# Anchoring a Small Helical Binder Around an Exposed Phenylalanine

A protein surface that is greasy in the middle and positively charged at its rim sets a binder two tasks at once. It must bury hydrophobic surface, and it must place its own charges where they do not meet like charges. The target here, the replicative helicase loader/inhibitor from *Dialister invisus*, posed that problem to a 67-residue helical minibinder. Structures and outcomes alike in this study were computed, and none was measured at the bench.

Target sequence: MNEKIIKAVASLRAFFPTFTKEQTAAYSRILDEYPAEVVSAAIKELVKTETGTYAPPVGRICQMCDKIIAQATGEVEFNAADGWREVMHVVCDVSIYRLGEYKWKDKVAEECARALTIEALMNMQLGTEEDVMRSNFLKMYEGKARQVKKRMQVNRILSDGKITAAIQAVSEKLRLKEAE

Starting binder: MSEEEKERVRRLLESLIEFFGLNEEEAEAARRGLERLIDAMNPDEGRLAAGRLVRRAAEERERRERR

In silico complex, binder last:
């Protein structure tokens, strides 16, 4: 468990009379999936605005973490239908001689196409096999895109030297909206 | 509150000062606030007072920075 996350969660005991040491451990385990800087920013924001006897539920802290990440890094658009169109372009229009040189625009689509195999996609029969292959692609794409989106947002936050300032700015804006 | 218990509350305040990133002026204001109250509190009251003092300092900093 991350020491910074434990310290951030433990600080809730200074603001909420009913928050226990046992809850500190439980909250810290759940929040460990987020970068420590994001968890700290979420908790700082919530303790400024939450004034009741009970600490925010851990789900509320997770929602704040998600808001901070989404606003700080921007939403990356992943569209499964557009991904499938690129797959069909590759299998129908790109020469087999140039397939290894093709630069995929949608890396999630590339991963899904390779999992289904390019050969199978090139040889599928239209009307029967295409519907099954597309359905499998779409399901796989949506699951993988969610994972990639979270990893990209987390990696930007961990590697961007200015992300702490951006996180604080987003936290300030969210507090003003919630006060309304 | 015993002197040992008071020292624990003082250490908690310093931890909160670091967590919120208070500057020296803000930290000294929080420390002075705690010392005015600490002799009349039990440990639970001290813990919560440390939180309130740091929260107030953080809010005042943000008001100054918004202008």
């Amino acid at each position: 468990m991350n020491e910074k996350i434990i310290k951030a969660v433990a600080s809730l005991r200074a603001f909420f009379p009913t928050f226990t040491k046992e809850q500190t451990a439980a909250y810290s385990r759940i929040l460990d999936e987020y970068p420590a800087e994001v968890v700290s920013a979420a908790i700082k924001e919530l303790v400024k605005t939450e004034t009741g006897t009970y600490a925010p539920p851990v789900g509320r802290i997770c929602q704040m973490c998600d808001k901070i990440i989404a606003q700080a890094t921007g939403e990356v658009e992943f569209n499964a239908a557009d991904g499938w169109r690129e797959v069909m372009h590759v299998v129908c229009d790109v020469s087999i001689y140039r397939l290894g040189e093709y630069k995929w625009k949608d890396k999630v689509a590339e991963e899904c196409a390779r999992a289904l195999t390019i050969e199978a996609l090139m040889n599928m029969q239209l009307g029967t096999e295409e519907d099954v292959m597309r359905s499998n692609f779409l399901k796989m794409y949506e699951g993988k895109a969610r994972q990639v989106k979270k990893r990209m947002q987390v990696n930007r936050i961990l590697s961007d030297g200015k992300i702490t300032a951006a996180i604080q700015a987003v936290s300030e804006k969210l507090r003003l909206k919630e006060a309304e | 509150m015993s002197e040992e218990e008071k020292e624990r509350v003082r250490r908690l305040l310093e931890s909160l000062i670091e967590f919120f990133g208070l500057n020296e002026e803000e930290a000294e204001a929080a420390r002075r606030g705690l010392e005015r109250l600490i002799d009349a509190m039990n440990p639970d009251e001290g813990r919560l007072a440390a939180g309130r003092l740091v929260r107030r300092a953080a809010e005042e900093r943000e008001r100054r920075e918004r202008r």

The site combined target helix residues, among them Ala8, Ala14, Phe15, Ile43, Lys44 and Val47, with loop residues such as Pro17. In the starting model, the binder's helix 1 supplied Leu16, Phe19 and Phe20, which packed against this surface. Its helix 3 supplied Arg47, Leu48, Arg55 and Glu62. The starting binder served as the first reference.

## The Helix 3 Side of the Site

The first candidate carried two substitutions on the binder's helix 3, arginine in place of Gly51 and arginine in place of Glu62. The grip of this variant on the target was predicted to loosen, and the reference stood. Gly51 had made only slight contact with the target's Ala14 and Phe15, whereas Glu62 had formed salt bridges with the target's Lys48 and Arg175. No reliable pose emerged for the new side chains. Reversing the charge at position 62 probably set like charges against each other, though the pair cannot be separated.

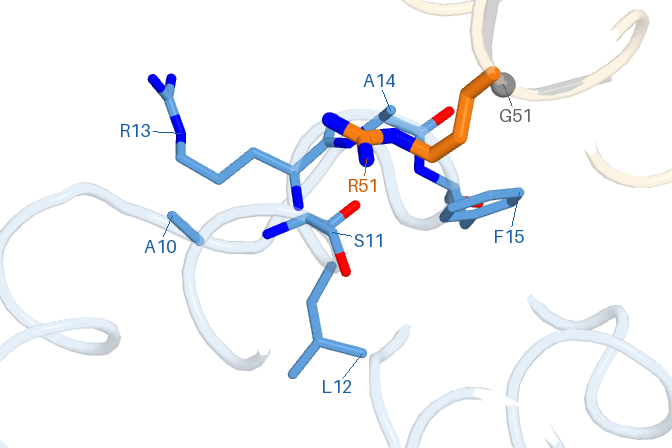
Arginine in place of the binder's Gly51 near the target's Ala14 and Phe15, with the old side chain in gray, the new one in orange and the target's residues in blue. Only one of the repeated predictions is pictured each time, with dashes for its possible hydrogen bonds; the text goes by what most predictions agree on, which may be fewer bonds.

The second candidate placed isoleucine at Arg55 of helix 3. Isoleucine on the target: probable impairment, and the reference was kept. Arg55 had packed on the target's Phe15 while its side chain hydrogen-bonded to the backbone of the target's Val47. Isoleucine could still offer a greasy surface but not that hydrogen bond, which may explain the loss; its own placement was uncertain.

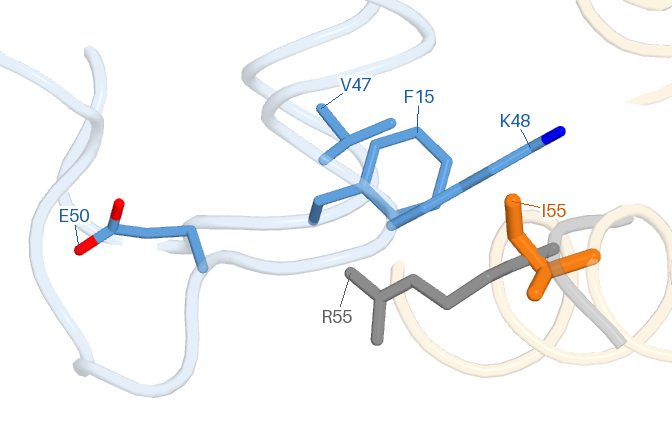
Isoleucine in place of the binder's Arg55, shown with the target's Phe15, Val47, Lys48 and Glu50.

The third candidate joined arginine in place of Gly51 with glutamate in place of Arg55. Should the binder have carried both, its affinity for the target was expected to fall, so neither was adopted. Glutamate was shorter than arginine and opposite in charge, and so was probably a poor stand-in for the contacts with Phe15 and Val47. The model gave no dependable view of either new side chain, and the fault could not be assigned to one of them.

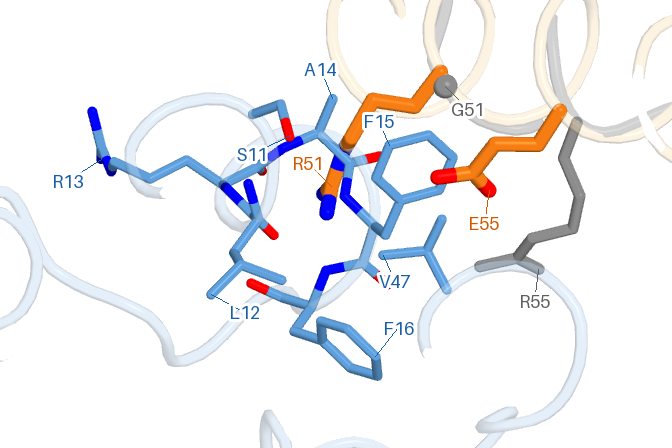
Arginine at binder position 51 and glutamate at position 55, laid onto the earlier pose beside the target's Ala14, Phe15 and Val47.

## The Lys44 Shelf and Its Margin

The fourth candidate put arginine in place of Phe19 on helix 1 and tryptophan in place of Arg55 on helix 3. Against the reference, the double variant was modelled as weaker, and it was set aside. Phe19 had packed on the target's Ala8, Ser40, Ile43 and Lys44, and its backbone had hydrogen-bonded to Lys44. Arginine there probably exchanged greasy contact for repulsion with Lys44. Tryptophan at 55 may have contributed too, and the predicted pose was unclear for both.

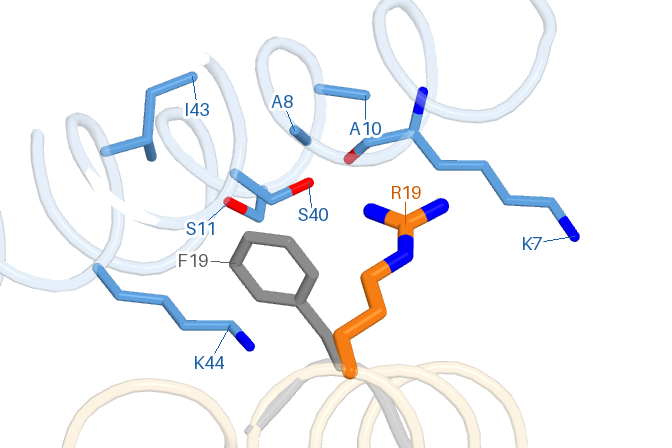
Arginine in place of the binder's Phe19, laid onto the earlier pose near the target's Ala8, Ser40, Ile43 and Lys44.

The fifth candidate returned to the same shelf with leucine in place of Phe19, together with lysine in place of Gly51. In silico, the pair should have lowered affinity for the target, and the reference did not change. Leucine was hydrophobic but smaller than phenylalanine and not aromatic, so it may have covered the shelf less fully. With lysine introduced at the same time and neither residue confidently placed, that remained a suggestion.

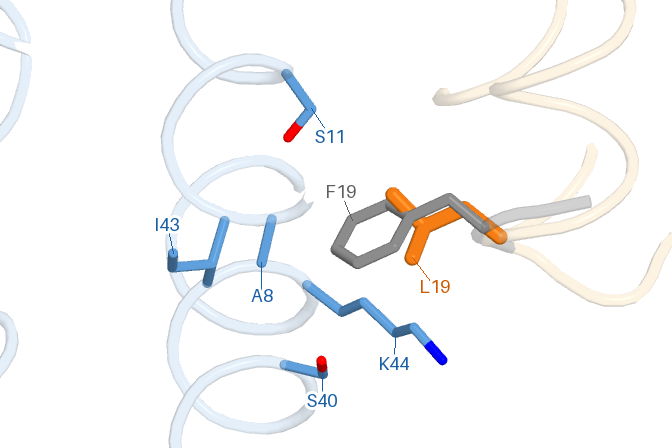
Leucine in place of the binder's Phe19, laid onto the earlier pose near the target's Ala8, Ser40, Ile43 and Lys44.

The sixth candidate had one substitution, serine in place of Glu59 on helix 3. Against the target, serine was predicted to make for a better binder, and this variant became the new reference. Glu59 had only grazed the target's Lys48, and Ser59 kept no lasting contact at all. Losing an acid near a lysine would not ordinarily be expected to help, so the contacts left the gain unexplained.

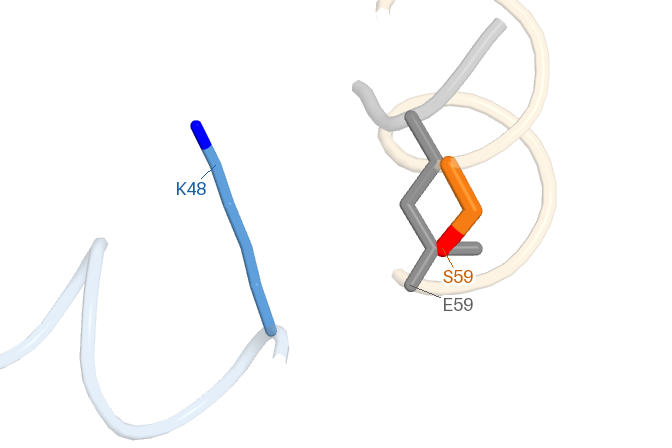
Serine in place of the binder's Glu59, with the target's Lys48.

The seventh candidate, built on that reference, carried lysine in place of Phe20 on helix 1. The predicted grip of this variant on the target loosened greatly, and the substitution was dropped. Phe20 had packed on the target's Phe15, Lys44 and Val47. Lysine probably gave up aromatic packing and brought a second positive charge toward Lys44. Its exact position could not be trusted.

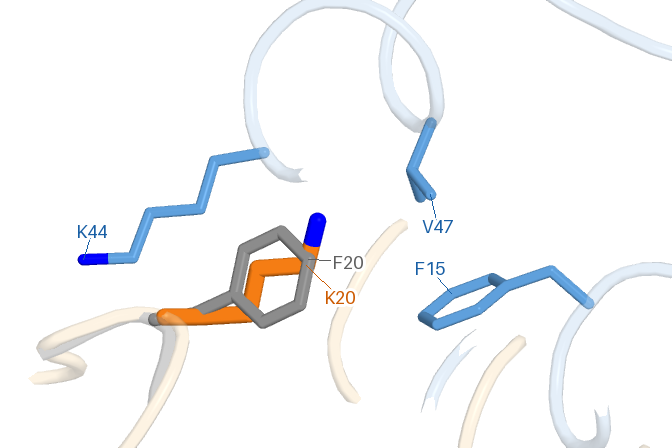
Lysine in place of the binder's Phe20, laid onto the earlier pose near the target's Phe15, Lys44 and Val47.

## The Pro17 Loop and the Outer Helix Faces

The eighth candidate exchanged Leu48 on helix 3 for phenylalanine. Phenylalanine on the target: probable impairment, and a large one, so leucine stayed. In the reference, Leu48 had packed on the target's Phe15 and Pro17. Both residues were hydrophobic, which points to size rather than polarity; the bulkier ring may not have fitted the space leucine filled. The model did not resolve where it went.

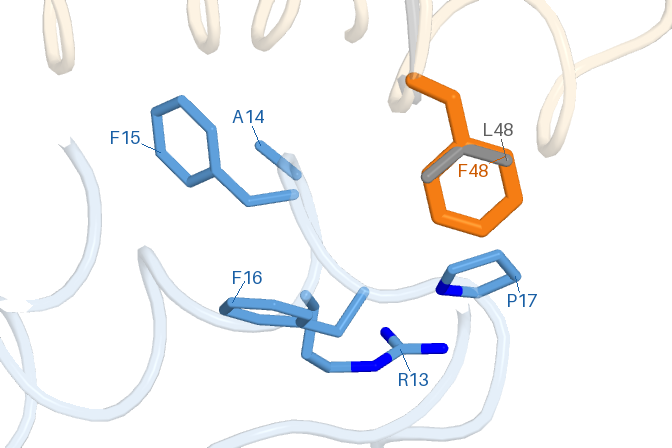
Phenylalanine in place of the binder's Leu48, laid onto the earlier pose near the target's Ala14, Phe15 and Pro17.

The ninth candidate combined methionine in place of Arg8 on helix 1 with glutamate in place of Ala29 on helix 2. Should the binder have carried both, its affinity for the target was predicted to fall sharply, and the reference held. Neither original residue had touched the target steadily, and the variant's pose was not reliable. The contacts therefore offered no explanation, nor any way to divide the blame.

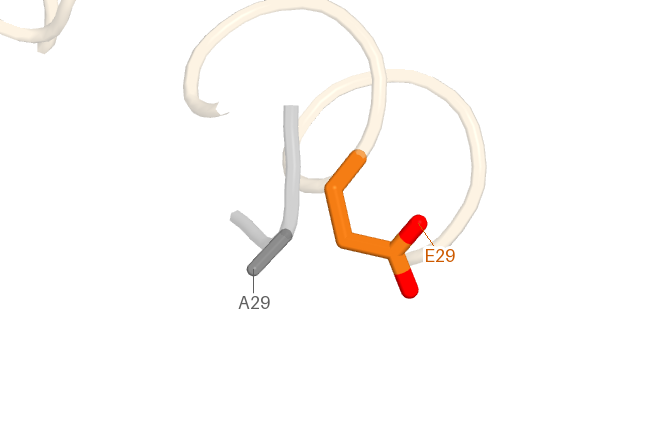
Glutamate in place of the binder's Ala29, laid onto the earlier pose with no target residue close enough to be drawn.

The tenth candidate replaced two helix 3 arginines, with serine in place of Arg47 and glutamine in place of Arg55. Against the reference, the double variant was computed to be far weaker, and both arginines were retained. The side chain of Arg47 had hydrogen-bonded to the backbone of the target's Arg13 and packed on Arg13 and Ala14, despite the like charge nearby. Serine was probably too short to replace that reach. The new arrangement was poorly defined.

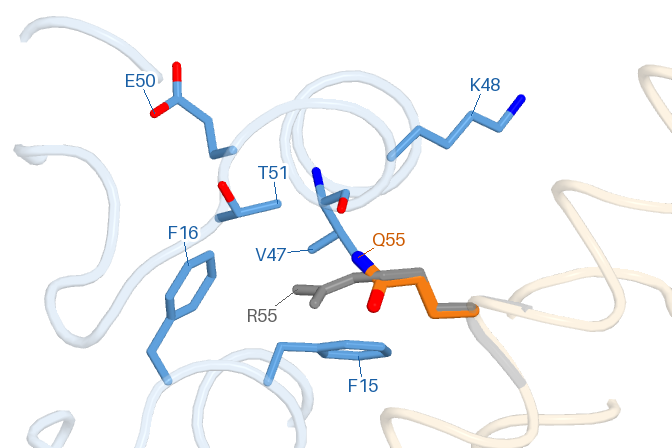
Glutamine in place of the binder's Arg55, laid onto the earlier pose near the target's Phe15, Val47, Glu50 and Thr51.

The eleventh candidate had valine in place of Ala30 on helix 2. In silico, valine should not have altered affinity for the target appreciably, and the reference was left as it was. Neither alanine nor valine touched the target steadily, in keeping with a small hydrophobic change away from the contact surface.

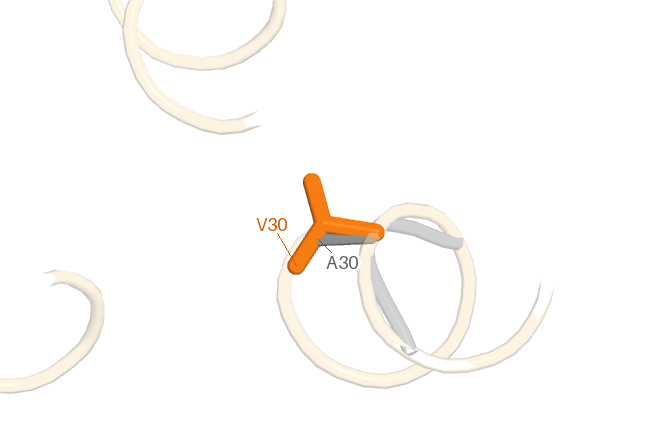
Valine in place of the binder's Ala30, with the old binder laid onto the new pose and no target residue near enough to be drawn.

The twelfth candidate tested glutamine in place of Arg55 alone. Against the target, glutamine was predicted to make for a worse binder, and Arg55 remained. Glutamine was polar but shorter and uncharged, so it probably matched arginine's packing on Phe15 and its bond to Val47 poorly, though its pose was uncertain. The predicted loss was smaller than in the double variant, which hints that serine at position 47 had done harm of its own.

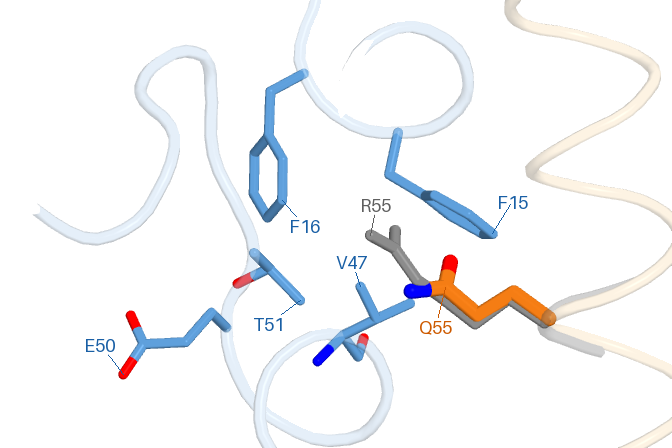
Glutamine alone in place of the binder's Arg55, laid onto the earlier pose near the target's Phe15, Val47 and Thr51.

The thirteenth candidate reversed a charge on helix 2, with glutamate in place of Arg32. The predicted grip of this variant neither tightened nor loosened to any real extent, and arginine was kept. Neither side chain had a steady partner on the target, which probably explains why even a reversed charge mattered little.

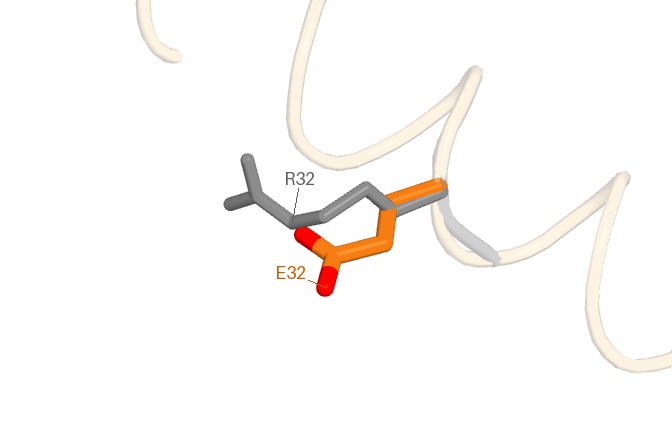
Glutamate in place of the binder's Arg32, with the old binder laid onto the new pose and no target residue near enough to be drawn.

## The Flanks of Helices 1 and 3

The fourteenth candidate paired glutamate in place of Ser15 on helix 1 with leucine in place of Ala58 on helix 3. The two together on the target: probable improvement, and a large one, so both were carried into a new reference. Neither position touched the target steadily before or after. The pose shifted, however: Arg55 gained packing on the target's Thr51, while Phe19 lost its contact with Ile43. These modest exchanges did not clearly account for the gain, and neither substitution could be credited alone.

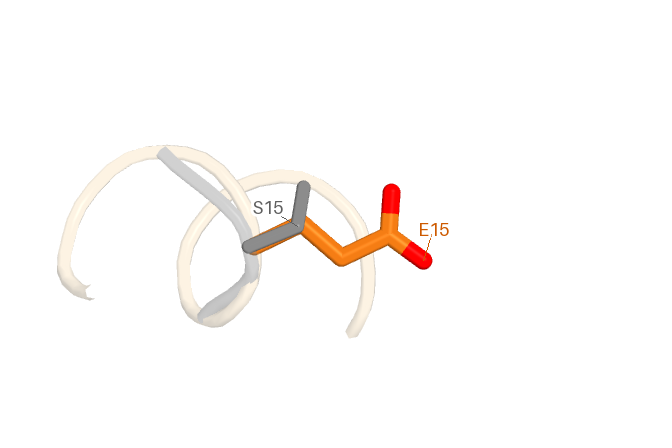
Glutamate in place of the binder's Ser15, with no target residue close enough to be drawn.

The fifteenth candidate shortened Leu16 on helix 1 to valine. Should the binder have carried valine, its affinity for the target was expected to fall steeply, and leucine was retained. Leu16 had packed on the target's Ala14 and Phe15; Val16 kept only Phe15. Arg47 also lost its packing on Ala14, while Phe19 regained Ile43. The smaller side chain probably left Ala14 less well covered.

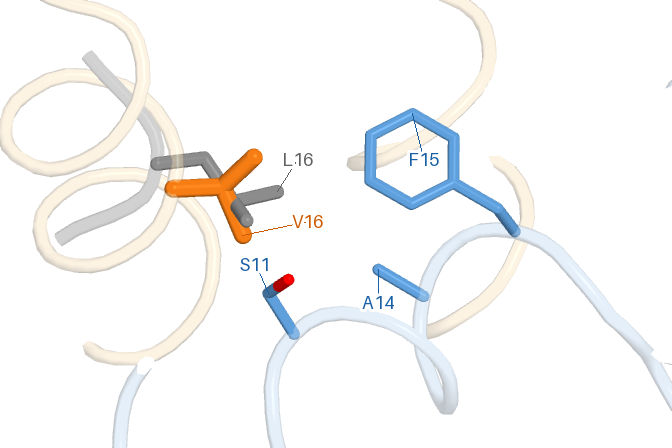
Valine in place of the binder's Leu16, near the target's Ser11, Ala14 and Phe15.

## The Assembled Interface

The best design overall was therefore the fourteenth candidate, with Glu15, Leu58 and Ser59. It was predicted to bind far more strongly than the starting binder, through a confidently modelled interface. In it, Val54 also packed on the target's Phe15, and the side chain of Arg55 hydrogen-bonded to the backbones of the target's Val47 and Glu50.

Final binder: MSEEEKERVRRLLEELIEFFGLNEEEAEAARRGLERLIDAMNPDEGRLAAGRLVRRALSERERRERR

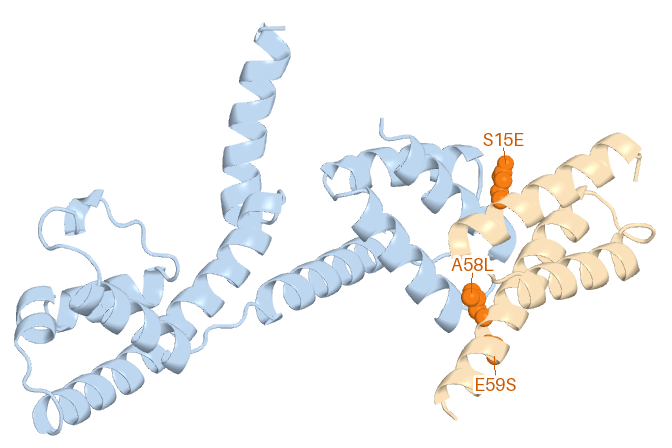
The whole final complex, with the target in pale blue, the binder in pale orange and the side chains that differ from the start as orange spheres.

## What This Target Wants From a Binder

The predictions favor a hydrophobic core built around the target's Phe15. On the binder, positions 16 and 48 each favored leucine: valine at 16 and phenylalanine at 48 were both predicted to be much worse, so size seemed to matter as well as greasiness. Position 20 favored phenylalanine over lysine beside the target's Lys44. Phenylalanine also looked best at position 19, but arginine and leucine were tried there only alongside other substitutions.

Around that core, the predictions favor arginine at position 55, where it could pack and hydrogen-bond at once. Isoleucine and glutamine each fell short alone, and glutamate and tryptophan did so in pairs. Arginine at 47 appeared useful for reaching the target's Arg13 backbone, though serine was tested there only with a second change.

New positive charge near the target's lysines is best avoided. Lysine or arginine at position 51 and arginine at 62 appeared only in weaker pairs, so caution there is provisional. Positions 30 and 32, away from the contact, tolerated change. Other distant positions did not all behave so: the pair at 8 and 29 was predicted to be harmful, the pair at 15 and 58 helpful, and serine at the margin, position 59, helpful too. Lack of contact with the target was thus no guarantee of neutrality.